Student: A phenylalanine sits on a strand in the binding site of this target, a DUF2513 domain-containing protein. How should a nanobody fit around it?

The target sequence: MKLNYDCIRDILLTVESLDRIDSSVYLDDYKKYKLLEKYSNDEIQYHSIKLIQEEYVQGLKVSGSDITNAIFMEDLTWKGHELLNDIRSESVFKETKTKVINSIGTVSLSIFQQLAVDIAMKTLGLK

The starting nanobody: EVQLVESGGGLVQPGGSLTLSCAASGFTSSIVFTAWYRQAPGKKRELVAGIFKSGDLYYMDSVKGRFTISRDNAKNSVYLQMNSLRAEDTAVYYCAAFAEEGLPARRYWGQGTLVTVSS

Here is the predicted structure of the unmutated complex.
Amino acid sequence: MKLNYDCIRDILLTVESLDRIDSSVYLDDYKKYKLLEKYSNDEIQYHSIKLIQEEYVQGLKVSGSDITNAIFMEDLTWKGHELLNDIRSESVFKETKTKVINSIGTVSLSIFQQLAVDIAMKTLGLK
Amino acid sequence: EVQLVESGGGLVQPGGSLTLSCAASGFTSSIVFTAWYRQAPGKKRELVAGIFKSGDLYYMDSVKGRFTISRDNAKNSVYLQMNSLRAEDTAVYYCAAFAEEGLPARRYWGQGTLVTVSS
């Protein structure tokens, strides 16, 4: 599945909105979260698993003996906070997406983040 | 008040068996996943086995065929039958429950029960 940067940002924002450390976003309930209702199960699962594997999100992926995958997203890691903060601005995020899509098409999250930082610094007149 | 109370830990020889129990009380919302975690000294807490509300089961690879998780809804209890115990199974075992308390879900922990596998 192709990376969807909008889905990634909306997942990070949803996990950040948790106000207790023992709380989690449980994926069977993800439709209750406003930012996530527009995505399919496959999109949410794919991107949530990637964010956990790459250590942007602290969470649990559990596969039952049948077919069930349960995902609990519990917190942003420090790495996750840094990514979200670098892509939080709507204007920075939109410009970063446009550059990626119009040139290469898809890049890793770390490269996407670096491009967002560069765009933000240019906007502030620091580059 | 939500409580998870573990029992059944102890000292056992390699190849032996133990049954751990976790009694849940005070939950006013649906428990969607109940699990046993373990933490050996100097290691991260790891998920050992779990049971979903649906009855579907999870086991970590190293315990498959040796451990069995089960549930008694009448007693609000979850059990971990541990057979063919090995030294590497030595850990503090924790019961955890994930409950839907509106948004978001919440994870509750028990106090832990020590399992020691030693000759």
């Amino acid at each position: 599945m192709k990376l969807n940067y909008d889905c990634i940002r909306d997942i990070l924002l949803t996990v950040e909105s948790l106000d207790r450390i023992d709380s989690s976003v449980y994926l069977d309930d993800y439709k209750k979260y406003k930012l996530l209702e527009k995505y399919s199960n496959d999109e949410i699962q794919y991107h949530s698993i990637k964010l956990i594997q790459e250590e942007y999100v602290q969470g649990l992926k559990v596969s039952g003996s049948d077919i069930t995958n349960a995902i609990f997203m519990e917190d942003l890691t420090w790495k996750g906070h840094e990514l979200l903060n670098d892509i939080r601005s709507e204007s920075v995020f939109k410009e970063t997406k446009t550059k990626v899509i119009n040139s290469i098409g898809t890049v890793s999250l770390s490269i996407f983040q670096q491009l967002a930082v560069d765009i933000a610094m240019k906007t502030l007149g620091l580059k | 008040e939500v409580q998870l109370v573990e029992s059944g830990g102890g000292l056992v020889q390699p190849g032996g068996s133990l049954t751990l129990s976790c009694a849940a009380s005070g939950f006013t919302s649906s428990i969607v996943f109940t699990a046993w975690y373990r933490q050996a000294p100097g290691k991260k807490r790891e998920l050992v086995a779990g049971i979903f509300k649906s009855g579907d089961l999870y086991y970590m690879d190293s315990v498959k065929g040796r451990f069995t998780i089960s549930r008694d809804n009448a007693k609000n209890s979850v059990y971990l039958q541990m057979n063919s115990l090995r030294a590497e199974d030595t850990a503090v075992y924790y019961c955890a429950a994930f409950a839907e308390e509106g948004l978001p879900a919440r994870r509750y922990w028990g106090q832990g029960t020590l399992v020691t596998v030693s000759s």

Tutor: That is target F72, touched by binder V32 and F98. All structures and binding outcomes here are computed, not measured. Numbering runs sequentially along each chain, not by an antibody scheme. Each mutant is built on and compared with the best design so far, the template.

Student: Would F33V+F98L+P104S make the binder better?

Tutor: Probably not; it looks far worse. In the template, binder F33 rests on target V62, F98 on target L60 and F72, and P104 on target L18 and S23. The mutant has no reliable pose. Shrinking all three may remove too much nonpolar surface, but no single change can be blamed.

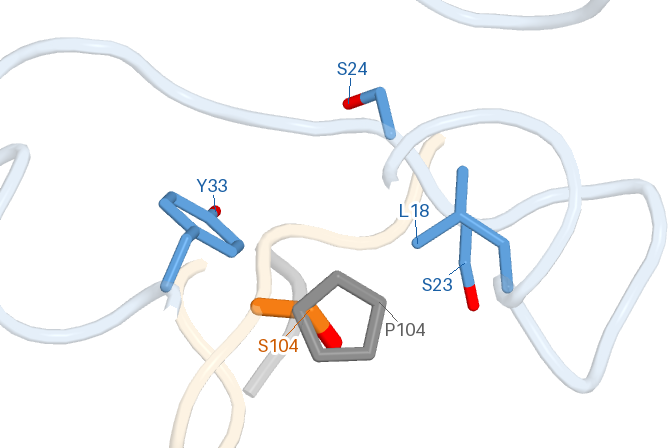
P104S near target L18, S23, S24 and Y33, with the old side chain gray, the new one orange and target residues blue. These views use one predicted model apiece and draw its polar contacts as dashes; only those that persist from model to model count as bonds in the text.

Student: Does E100Y improve on the template?

Tutor: No, predicted binding is on a par. This CDR3 glutamate sits near the like-charged target D29. Tyrosine hydrogen-bonds to D29 and packs against it and target K32, but binder D56 loses its hydrogen bonds to target S65, perhaps cancelling the benefit.

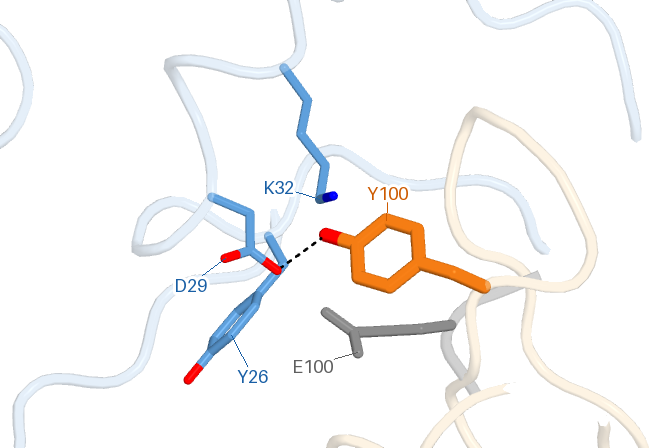
E100Y beside target Y26, D29 and K32.

Student: Is R106M a gain or a loss?

Tutor: Seemingly neither; the prediction is a wash. In CDR3, methionine removes a positive charge near target R20 and lies against R20, D22 and S23. Salt bridges also appear elsewhere, so the contacts don't explain the lack of progress.

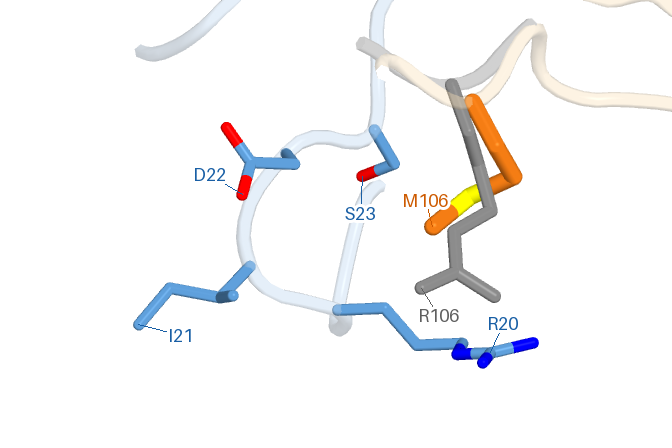
R106M with target R20, I21, D22 and S23.

Student: Does F52R+F98I+L103I help, or is it a liability?

Tutor: It's a large predicted liability, with no trustworthy placement. Binder F52, in CDR2, normally covers target V62, G64 and A70, while L103, in CDR3, meets target K32 and Y33. A charge on that nonpolar CDR2 contact could be costly, as could reshaping L103 or losing the F98 ring.

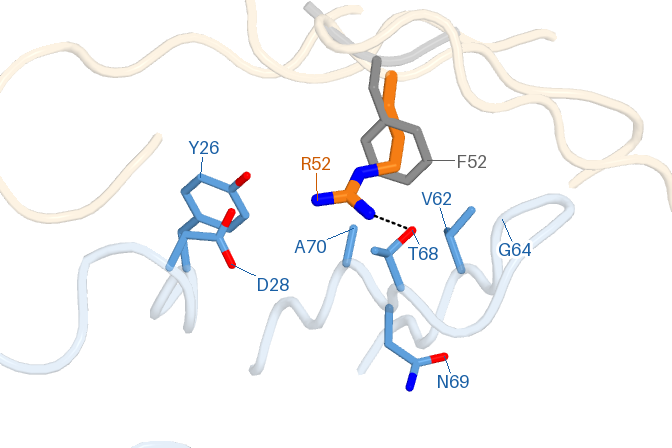
F52R among target Y26, V62, G64 and A70.

Student: Would R107Y make it better?

Tutor: Probably not; it looks much worse. Binder R107 forms a salt bridge with target E74 and a backbone hydrogen bond with target D22. Tyrosine cannot supply the charge, which may be why no convincing complex emerges.

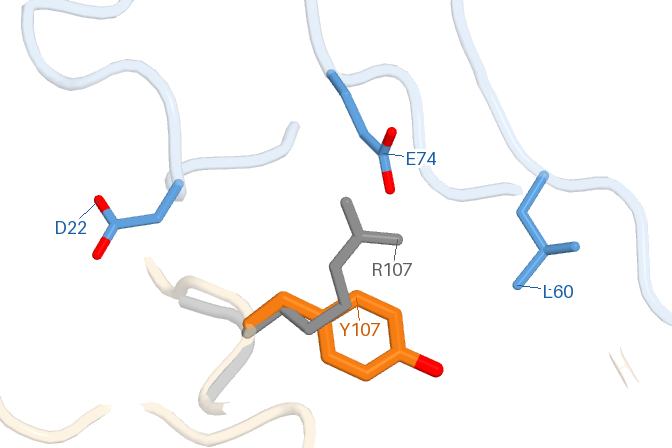
R107Y laid onto the template's pose, near target D22, L60 and E74.

Student: Does the F33Y version bind better than the template?

Tutor: No, predicted binding declines sharply, and the pose becomes uncertain. The change only adds a hydroxyl to the CDR1 ring touching target V62, suggesting little room or no partner for a polar group there.

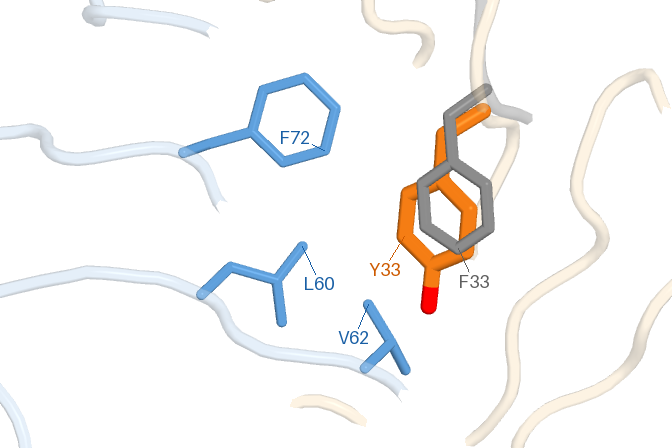
F33Y facing target L60, V62 and F72.

Student: And F52W, gain or loss?

Tutor: Seemingly a heavy loss, with no dependable modelled pose. Phenylalanine fits against target V62, G64 and A70, where tryptophan's double ring is plausibly too bulky.

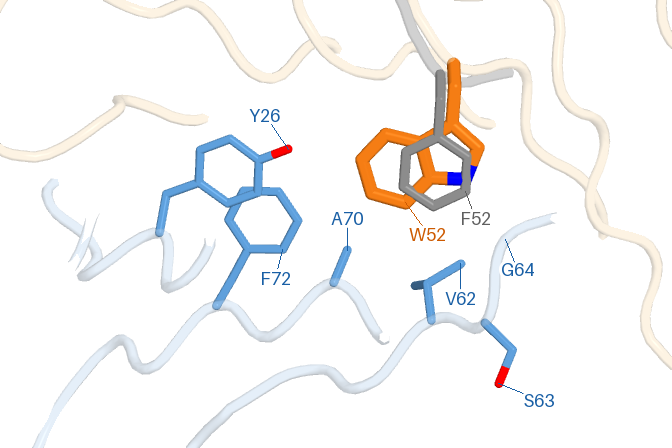
F52W near target V62, G64, A70 and F72.

Student: Is L103N an improvement or a liability?

Tutor: A serious liability in the prediction, which cannot place the binder confidently. Leucine leans on target K32 and Y33, and polar asparagine is probably a poor partner for lysine's carbon chain and an aromatic ring.

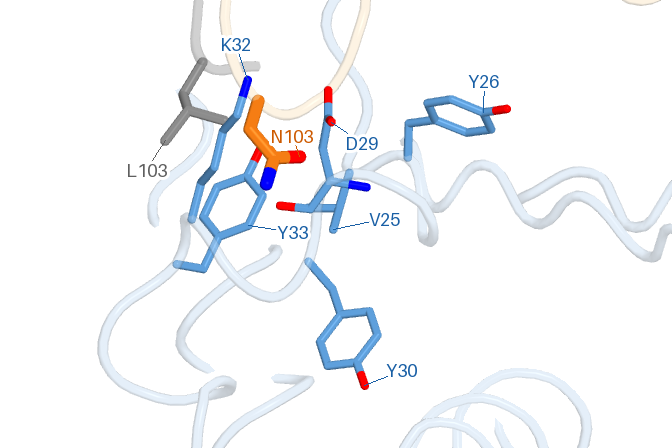
L103N laid onto the template's pose, near target D29, K32 and Y33.

Student: Would F98N help?

Tutor: Probably not; it looks far worse, and its position on the target is unresolved. This CDR3 ring covers target L60 and F72, a hydrophobic patch that a small amide seems unable to match.

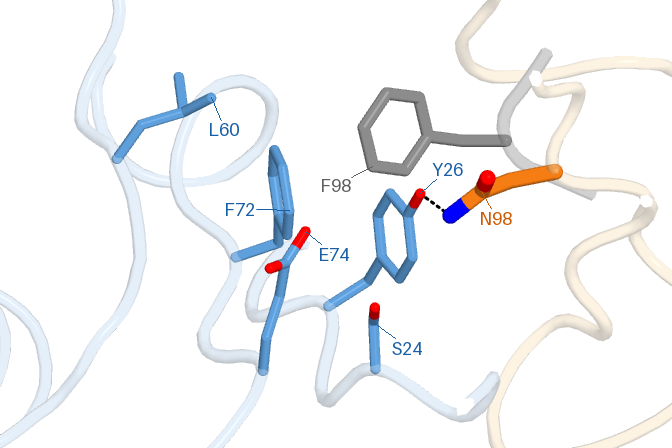
F98N with target Y26, L60, F72 and E74.

Student: Does F33Q improve binding over the template?

Tutor: No, computed binding falls steeply, again without a clear pose. Both glutamine and tyrosine bring polarity to where phenylalanine meets target V62, so the position appears to need a wholly nonpolar side chain.

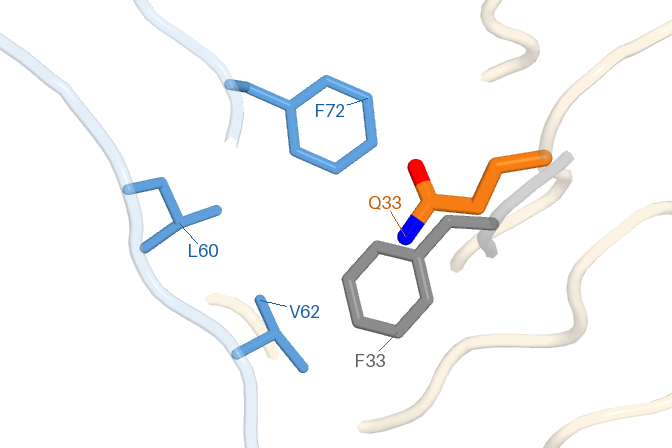
F33Q facing target L60, V62 and F72.

Student: Is F98H+E100Y+P104F a gain or a loss?

Tutor: A predicted gain, and it becomes the template. Where proline touches target L18 and S23, F104 spreads across S17, L18, S24, V25 and Y33. Binder Y100 trades a like-charge pairing for contact with target Y26 and K32, and H98 keeps target F72 but releases L60. Binder L103 exchanges its packing for a backbone hydrogen bond to target Y33. The broad reach of F104 is a tempting explanation, but that change is never tested alone.

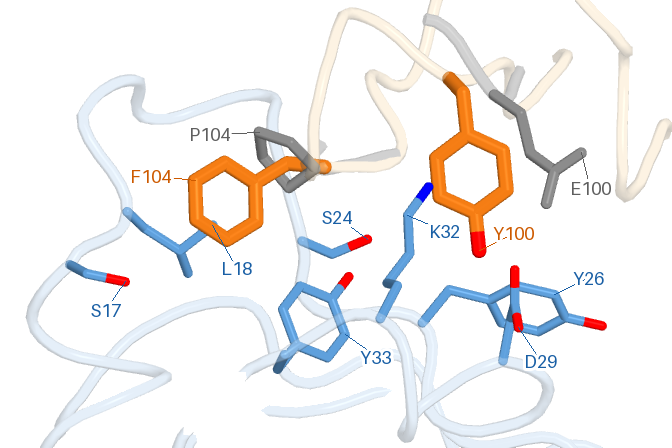
P104F and E100Y among target S17, L18, Y26, K32 and Y33.

Student: Does A105V help or hurt?

Tutor: It improves predicted binding and joins the template. This CDR3 position keeps its backbone hydrogen bonds to target S24, while valine's extra methyl groups reach target Y26 and F72, apparently filling a gap beside those rings.

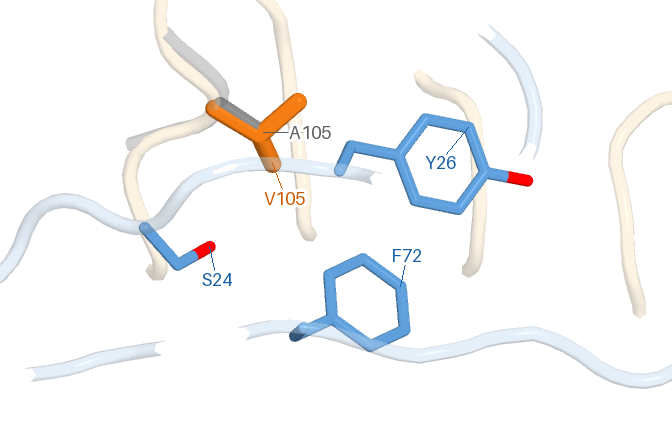
A105V against target S24, Y26 and F72.

Student: Would S54L+D56N+Y58D make the binder better?

Tutor: Probably not; it looks worse. All three lie in CDR2. Position 54 makes no steady contact either way. N56 gives up aspartate's hydrogen bonds to target S65 and D66 and touches I67 instead. D58 still meets target V62, but sets a charge against a nonpolar side chain. Binder V32 also loses target F72.

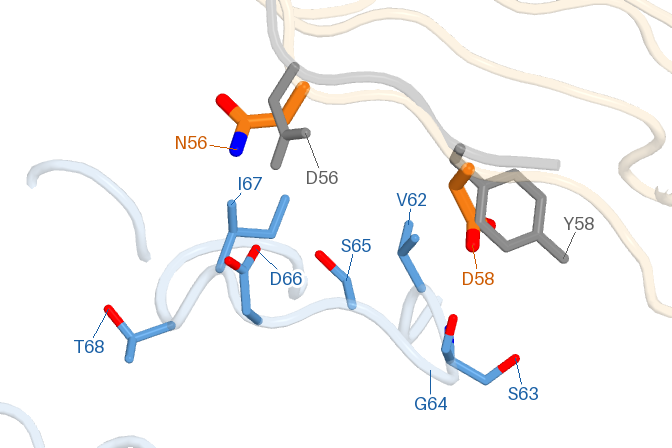
D56N and Y58D along target V62, S65, D66 and I67.

Student: Does D56H bind better than the template?

Tutor: No, modelled binding is level. Histidine swaps the hydrogen bonds to that target loop for packing against I67. It also removes a negative charge near target D66, which may compensate.

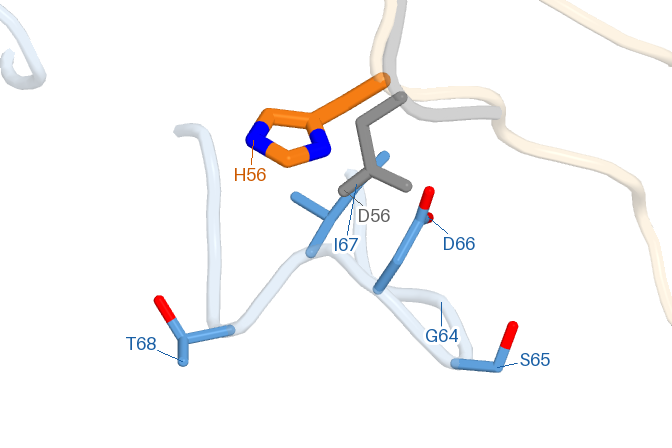
D56H beside target G64, S65, D66 and I67.

Student: Is D56N alone a gain or a loss?

Tutor: Seemingly neither. Asparagine only grazes target I67, yet the prediction holds, so aspartate's hydrogen bonds look dispensable. The CDR2 triple mutant's decline therefore probably comes from Y58D, S54L or the combination.

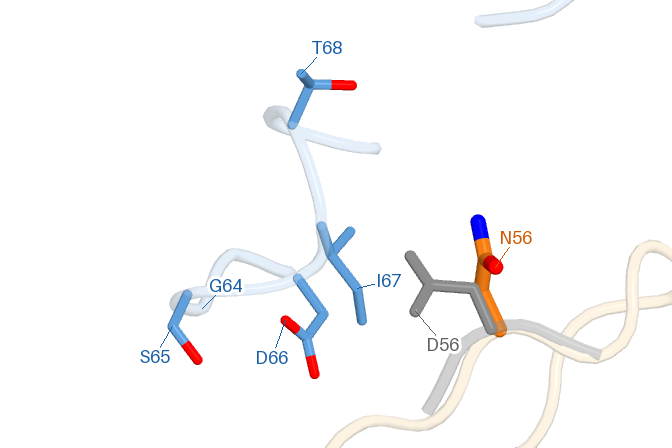
D56N beside target G64, S65, D66 and I67.

Student: Does R106Q improve binding, or is it a liability?

Tutor: It improves computed binding and is carried forward. Arginine forms a salt bridge with target D22 but sits near the positive R20. Glutamine hydrogen-bonds to target R20 and the backbone of I21 and D22, and packs against R20 and S23. Target D22 also gains a salt bridge with binder R107 and a hydrogen bond with binder W109. Methionine removes the charge too, without benefit, so hydrogen bonding may be the difference, although the templates differ.

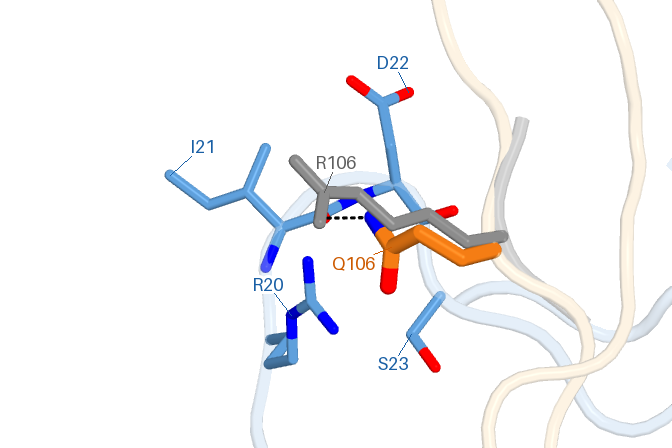
R106Q with target R20, I21, D22 and S23.

Student: Would F52L make it better?

Tutor: Probably not; it looks unchanged. Phenylalanine now touches target V62, I67 and A70, whereas leucine keeps only A70, and binder L47 loses target V62. A smaller nonpolar residue thus seems tolerable here, despite the lost contacts.

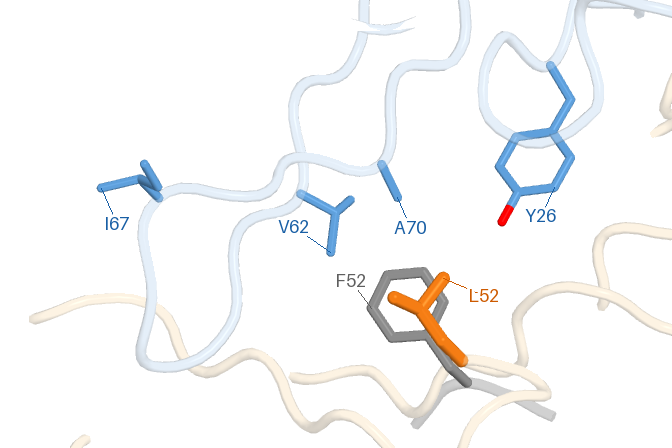
F52L near target Y26, V62, I67 and A70.

Student: Does V32W+L57I+V105I improve on the template?

Tutor: No, predicted binding drops greatly, leaving no credible pose. Binder V32 and V105 both sit against target Y26 and F72, while L57 merely brushes target G64 and S65. Enlarging both valines may overcrowd those rings, though the three effects cannot be separated.

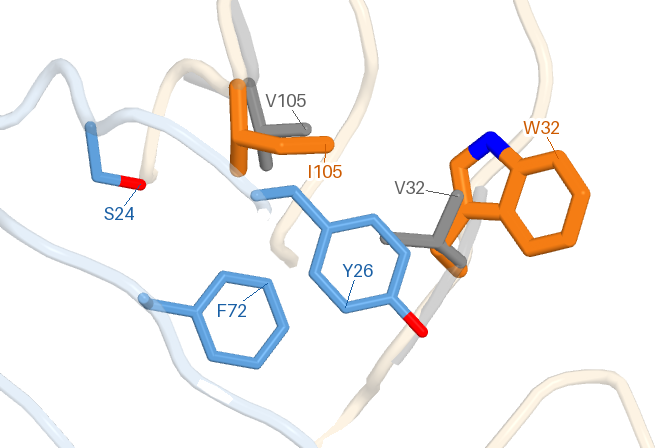
V105I and V32W around target S24, Y26 and F72.

Student: Which design ranks highest overall?

Tutor: The one carrying F98H+E100Y+P104F+A105V+R106Q. It is predicted to bind far better than the start, with a confidently modelled interface.

Its sequence: EVQLVESGGGLVQPGGSLTLSCAASGFTSSIVFTAWYRQAPGKKRELVAGIFKSGDLYYMDSVKGRFTISRDNAKNSVYLQMNSLRAEDTAVYYCAAHAYEGLFVQRYWGQGTLVTVSS

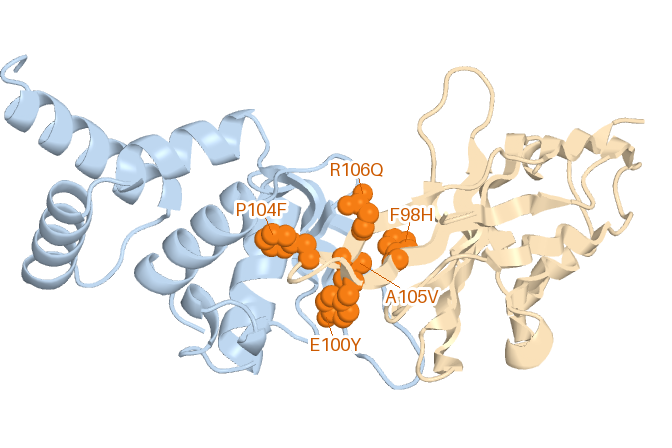
The whole final complex, target pale blue and binder pale orange, with side chains that differ from the start as orange spheres.

Student: So what does this target want from a binder?

Tutor: The predictions favor closely fitted nonpolar contact around target Y26, L60, V62 and F72. On the binder, that means valines at 32 and 105, phenylalanine at 33, phenylalanine or leucine at 52, and a ring at 98, where histidine serves alongside Y100 and F104. Elsewhere in CDR3, they favor keeping L103, that F104 ring by target L18 and Y33, a neutral hydrogen-bonding glutamine at 106 facing target R20, and arginine at 107 for target D22 and E74. Binder position 56 is forgiving. They argue against polar groups at 33, asparagine at 98 or 103, tryptophan at 52, tyrosine at 107 and, less certainly, a charge at 58 or enlarging both valines together.